User: The target is the bacterial hydrogenase maturation nickel metallochaperone HypA.

Target sequence: MHERGLIAGVIAEVVERAGGGRVGRVVVTVGPEVDPLVVKTAWLSEVTGTTAETAELVVQETLDTMRCFTCGIEYEGGKLDPCPDCGRDGLVIRAAPEVALKSWDPA

Starting minibinder: NNNRYVEVGGIEIEKFEYKVLRYLAKETKSLEEMIEFLKSMGVEEEYIEKIVKIVEEKFGDFELMRKIMLQ

Computed backbone of the complex, before any changes:
Amino acid sequence: MHERGLIAGVIAEVVERAGGGRVGRVVVTVGPEVDPLVVKTAWLSEVTGTTAETAELVVQETLDTMRCFTCGIEYEGGKLDPCPDCGRDGLVIRAAPEVALKSWDPA
Amino acid sequence: NNNRYVEVGGIEIEKFEYKVLRYLAKETKSLEEMIEFLKSMGVEEEYIEKIVKIVEEKFGDFELMRKIMLQ
């Protein structure tokens, strides 16, 4: 349900930017905690009846920015990923957006 | 069921929250000190606010959270 609202917002933005033209391709990013299949399923449900109905959806995975508590390095990953240098825990310092529009193309 | 969750002191939180709060309990002695530490680590304000809310809503205050995490 949450992912459905986010993807509906992406569709509304793309449809608006297309200015009444048909949309051929949309690229979205998802954060490390978001299942791409859930996003794809929500897309199919929300896109019906819009000018993006037949668009190709591309889902790209992104990562959070983490910092190791112990050695202080920054690394990319999910919230439970250990520091690649020392193997100890890290803290998320910048979370990737859960779902975000990256790009789109007209049909 | 909840590989994502742990229980500490009768309180259910996510595993990553537990790891962060336990570290903060060891490194800081007040809510203000915790917030300044998180800022010094480069944590975005929105995420700092989320951590503060977890401390306040699930534990009541920093002192109670610290006692629970350091038992």
């Amino acid at each position: 349900m949450h992912e459905r609202g986010l993807i509906a917002g992406v569709i509304a933005e793309v449809v608006e930017r297309a200015g009444g033209g048909r949309v051929g391709r949309v690229v979205v990013t998802v954060g490390p905690e978001v299942d791409p299949l859930v996003v794809k399923t929500a897309w199919l449900s929300e896109v019906t009846g819009t000018t993006a109905e037949t668009a190709e959806l591309v889902v790209q995975e992104t990562l959070d920015t983490m910092r190791c508590f112990t050695c202080g390095i920054e690394y990319e990953g999910g919230k439970l990923d250990p520091c690649p240098d020392c193997g100890r825990d890290g803290l998320v310092i910048r979370a990737a957006p859960e779902v975000a529009l990256k790009s789109w193309d007209p049909a | 069921n909840n590989n994502r969750y742990v229980e500490v002191g009768g309180i259910e939180i996510e595993k990553f929250e537990y790891k962060v709060l336990r570290y903060l309990a060891k490194e800081t002695k007040s809510l203000e000190e915790m917030i300044e530490f998180l800022k010094s680590m480069g944590v975005e304000e929105e995420y700092i606010e989320k951590i503060v809310k977890i401390v306040e809503e699930k534990f009541g205050d920093f002192e109670l959270m610290r006692k629970i995490m350091l038992q």

All structures and effects discussed here are computed rather than measured, so real binding may differ. What does K19D/Y23I/L38I do to the binder?

Reply: It is predicted to weaken binding greatly. In the starting design, K19 forms a salt bridge with HypA's D89, while Y23 and L38 rest against the target's F69 and L91. The mutant cannot be placed reliably, but an aspartate facing D89 would plausibly turn attraction into repulsion.

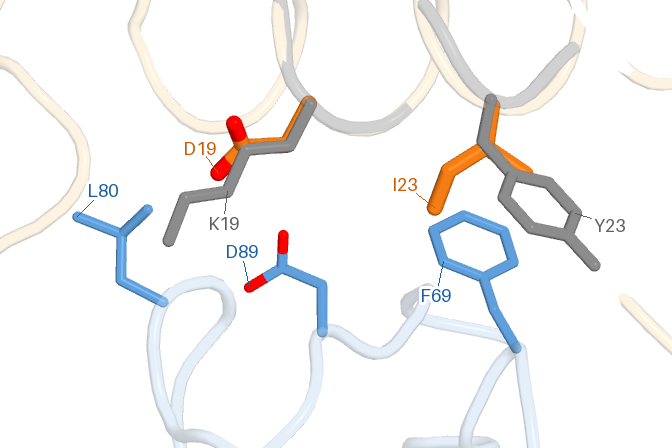
K19D and Y23I are overlaid on the earlier pose near target F69, L80 and D89, with old side chains gray, new ones orange and target residues blue. In every panel, a dashed line is a polar contact in that particular model; the text goes by what most predictions agree on, which may be fewer bonds.

User: What about F16P/K19R/L38N?

Reply: The modelled interaction gets much weaker, with no dependable pose. F16 originally lies against target K79 and L80. Proline may disturb the first helix, and asparagine may be too polar beside target L91.

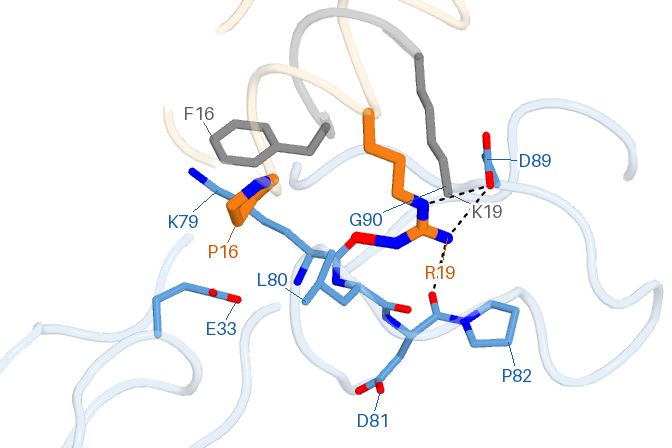
K19R and F16P appear with target K79, L80 and D89.

User: How does F16L/E44A/Y47A fare?

Reply: It badly underperforms the starting design in silico, and its placement is uncertain. The edits remove F16's ring, E44's salt bridge to target R94 and the Y47 ring that covers target V92, perhaps stripping too much at once.

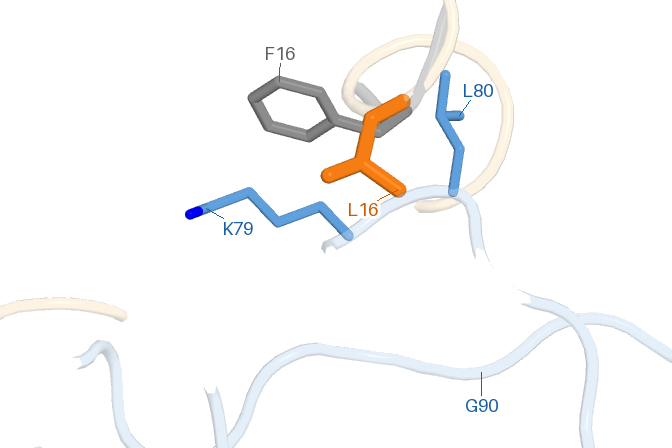
F16L is superimposed on the earlier pose beside target K79, L80 and G90.

User: And K15Y/V20W/V43M?

Reply: Predicted binding weakens sharply. Originally, K15 touches target L80, and both valines meet target L91. Larger side chains might crowd this patch, though there is no trustworthy pose to confirm it.

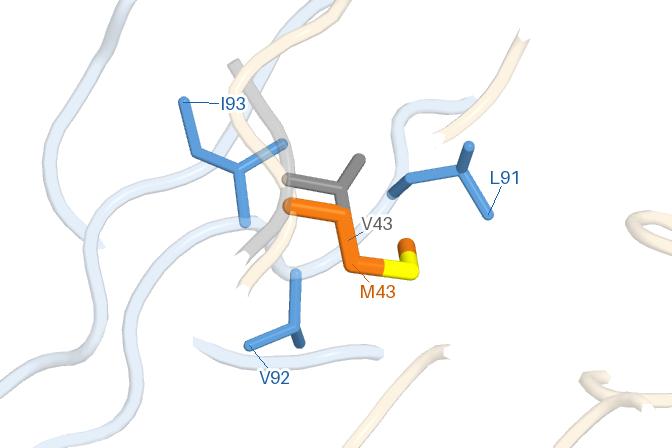
V43M is shown with target L91, V92 and I93.

User: What happens with F16Q/L38Y?

Reply: The modelled interaction becomes far weaker, and no clear arrangement emerges. Glutamine gives up the aromatic surface against target K79 and L80, while tyrosine may be too bulky beside target L91.

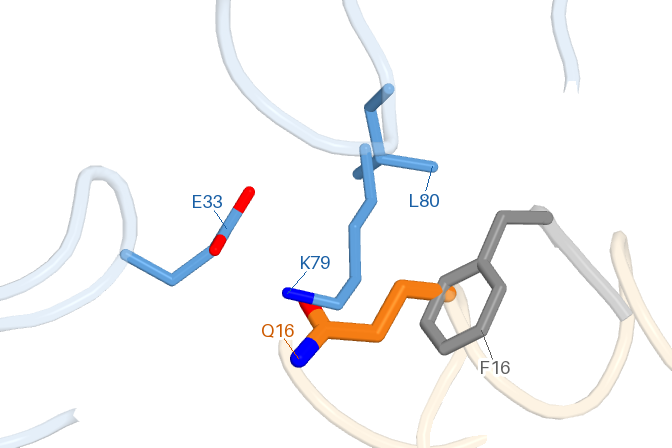
F16Q is drawn with target E33, K79 and L80.

User: What does K15Y/K19F/G42I do?

Reply: This mutant is predicted to weaken binding severely, leaving the starting design as the running best. Its pose is unresolved, but phenylalanine cannot keep K19's salt bridge to target D89. Replacing G42, which only grazes target I93, may also strain the binder's loop.

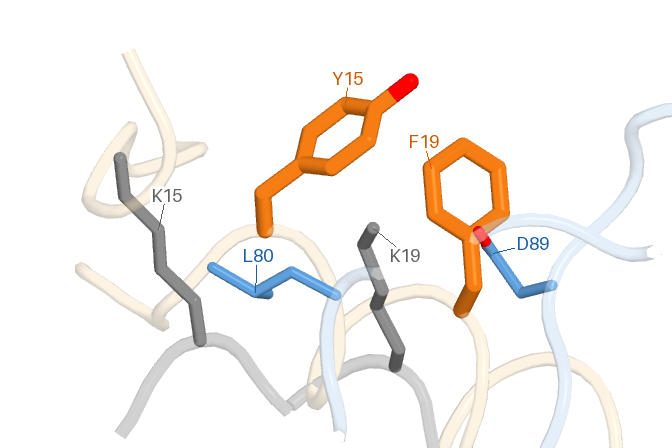
K19F and K15Y are shown near target L80 and D89.

User: How about F16Y/L38M/Y47N?

Reply: It is predicted to strengthen binding greatly and becomes the running best. Y16 still leans on target K79 and now reaches target V92, hydrogen bonding to its backbone. Binder E14 gains a salt bridge to K79, whereas M38 and N47 only brush the target. Tyrosine's hydroxyl, satisfying a backbone group on a target strand, is a plausible source of the gain, although no mutant isolates it.

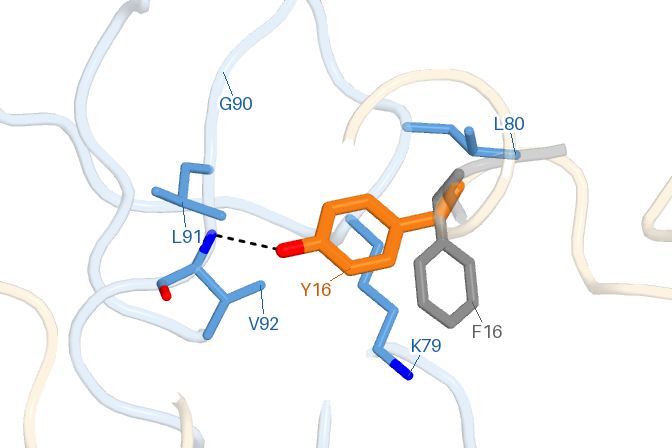
F16Y appears among target K79, L80, L91 and V92.

User: On that background, what does Y23D/E44Q do?

Reply: Predicted binding is about the same, so neither edit is kept. D23 still touches target F69 but sits near the like-charged target D89, and the salt bridges to target D89 and R94 disappear. New packing of binder L24 and F37 against F69 may compensate, and Q44 retains the backbone hydrogen bond with target I93.

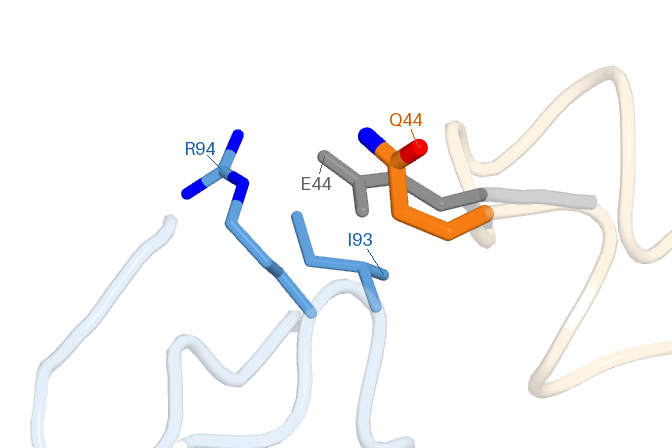
E44Q is drawn beside target I93 and R94.

User: And K19R/Y23N?

Reply: The modelled interaction gets stronger, and both edits carry forward. R19 trades lysine's salt bridge with target D89 for a hydrogen bond to the backbone of target L80. N23 loses tyrosine's hydrogen bond to the backbone of target F69 but forms one with D89, while binder L24 and F37 close against F69. A neutral amide plausibly suits this acidic neighbour.

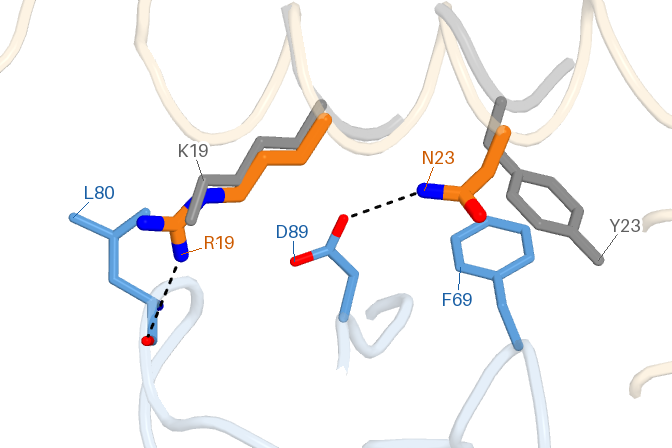
K19R and Y23N appear with target F69, L80 and D89.

User: What comes of V43A/E44D/N47Q?

Reply: It outperforms the running best in silico and takes its place. Q47 settles against target V92 and I93, which N47 only skims. A43 keeps contact with I93 but leaves target L91, and D44 keeps the backbone bond to I93 without the salt bridge to target R94. Meanwhile, binder M38 meets L91 and R19 pairs with target D89, suggesting a better overall fit.

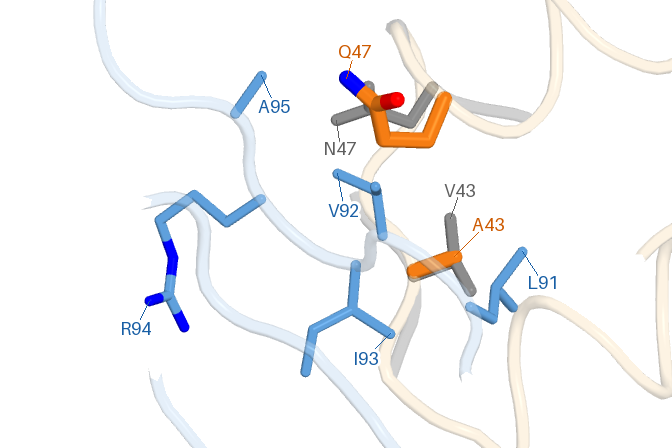
N47Q and V43A are shown along target L91 through A95.

User: What is the effect of K15L/Y16V?

Reply: It is predicted to weaken binding. L15 hardly reaches target L80, and V16 touches target K79 and L80 but loses tyrosine's hydrogen bond to target V92. Binder R19 also loses its polar links to target L80 and D89, so the disturbance seems to spread along the helix.

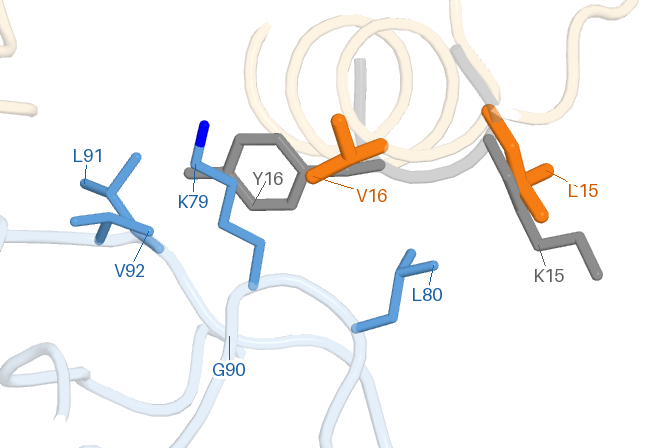
Y16V and K15L are drawn with target K79, L80 and V92.

User: How does K15L/Q47A/L64K compare?

Reply: It roughly matches the running best in silico and is not adopted. L15 contacts target L80 as lysine does, A47 keeps target I93 but loses V92, and binder position 64 has no lasting contact either way. This tolerance of K15L points toward Y16V as the previous mutant's problem.

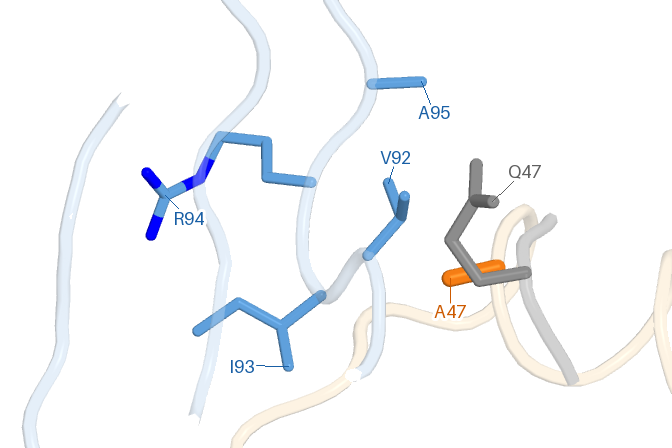
Q47A appears beside target V92, I93, R94 and A95.

User: What about K15I/F37I/M41E?

Reply: The modelled interaction gets drastically weaker, without a credible pose. In the running best, F37 touches target F69, and M41 lies across target R67, F69 and L91. Putting glutamate's charge into that largely hydrophobic patch is probably costly, though the other edits may contribute.

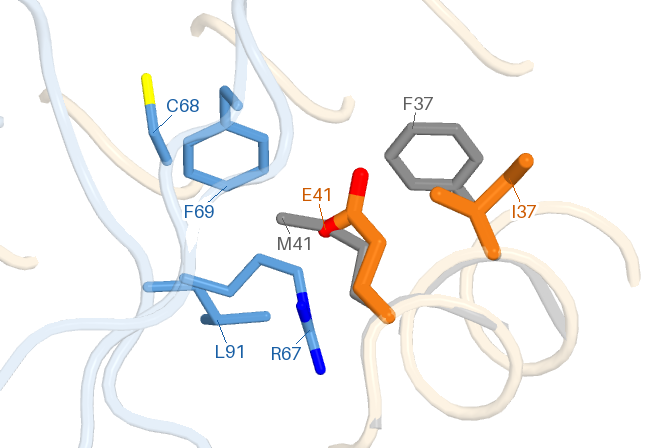
M41E and F37I are overlaid on the earlier pose near target R67, F69 and L91.

User: And K15L/D44E?

Reply: Predicted binding is essentially unchanged, and the running best stays. L15 maintains contact with target L80. E44 preserves the backbone bond to target I93 and restores the salt bridge to target R94, which apparently adds little.

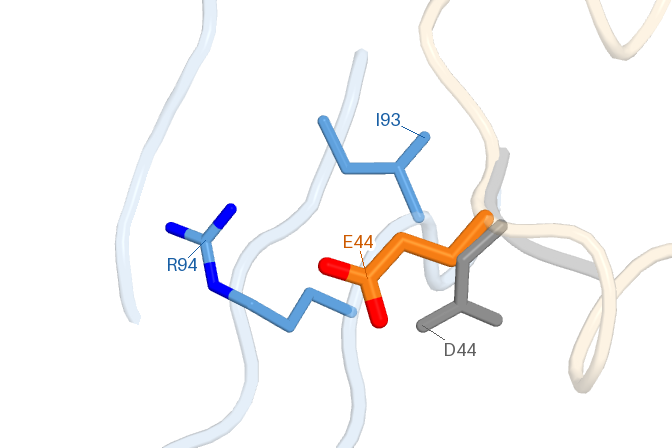
D44E is shown with target I93 and R94.

User: What does D44E/Q47V/I54V give?

Reply: The modelled interaction holds about steady, so nothing carries forward. E44 touches target R94 without a salt bridge, and V47 covers target V92 and I93 as glutamine does, suggesting that the amide is dispensable. Neither I54 nor V54 consistently reaches the target.

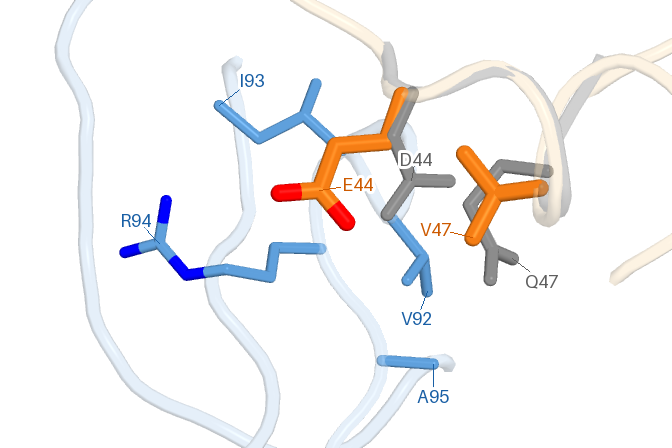
Q47V and D44E appear along target V92 through A95.

User: How about R4K/A43S?

Reply: It performs about level in silico and is not retained. Binder R4 sits near the like-charged target K79, whereas K4 makes no stable contact, with no evident benefit. S43, small like alanine, still meets target I93.

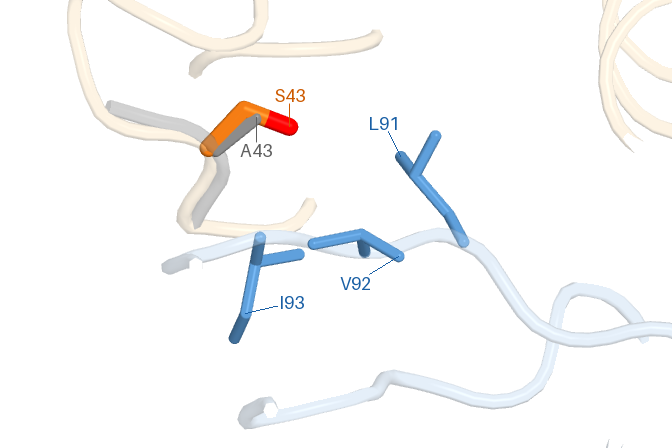
A43S is drawn near target L91, V92 and I93.

User: What happens with L24F/F37A/A43I?

Reply: This mutant underperforms the running best in silico. F24 and I43 both gain contact with target L91, but A37 no longer reaches target F69. Binder N23 loses its hydrogen bond to target D89, while M38 and Q47 slip off target L91 and I93, respectively. Redistributing the bulk may unsettle neighbouring contacts.

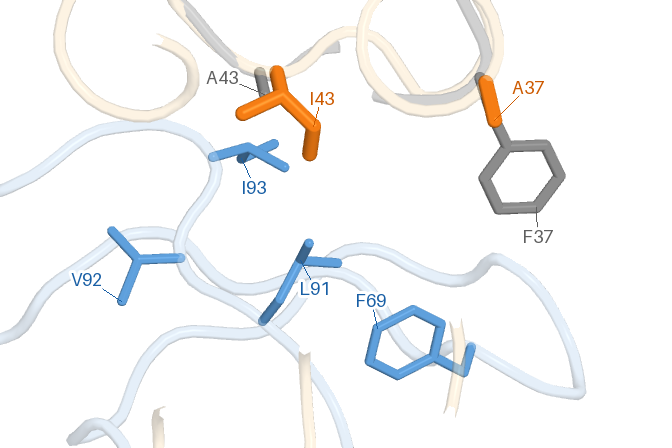
A43I and F37A appear with target F69, L91 and I93.

User: Which design is best overall, and what does this target want from a binder?

Reply: The best carries F16Y/K19R/Y23N/L38M/V43A/E44D/Y47Q and is predicted to bind far more strongly than the starting design.

Final sequence: NNNRYVEVGGIEIEKYEYRVLRNLAKETKSLEEMIEFMKSMGADEEQIEKIVKIVEEKFGDFELMRKIMLQ

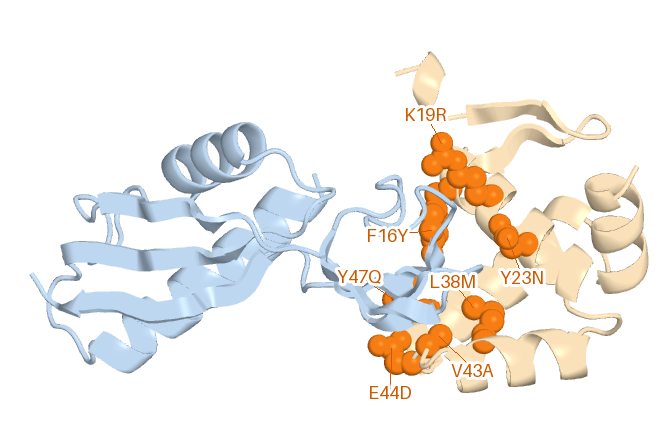
The whole final complex shows the target in pale blue and the binder in pale orange, with side chains that differ from the start as orange spheres.

The predictions favor hydrophobic cover over HypA's F69 and L91, supplied by binder V20, L24, F37, M38 and M41, surrounded by hydrogen bonds to the target's backbone. Tyrosine at binder position 16 bonds to target V92, arginine at 19 to target L80, and the main chain at 44 to target I93. Binder R19 and N23 also engage target D89, while binder E14 pairs with target K79.

Other binder positions look more forgiving: lysine or leucine at 15, alanine or serine at 43, aspartate or glutamate at 44, and glutamine, valine or alanine at 47. A salt bridge to target R94 appears optional.

Because the edits come in combinations, what to avoid remains an inference. The predictions disfavor mutants that lose the aromatic ring at 16 or 37, remove the positive charge at 19, put glutamate at 41, or push large rings toward target L91 from 20 or 38.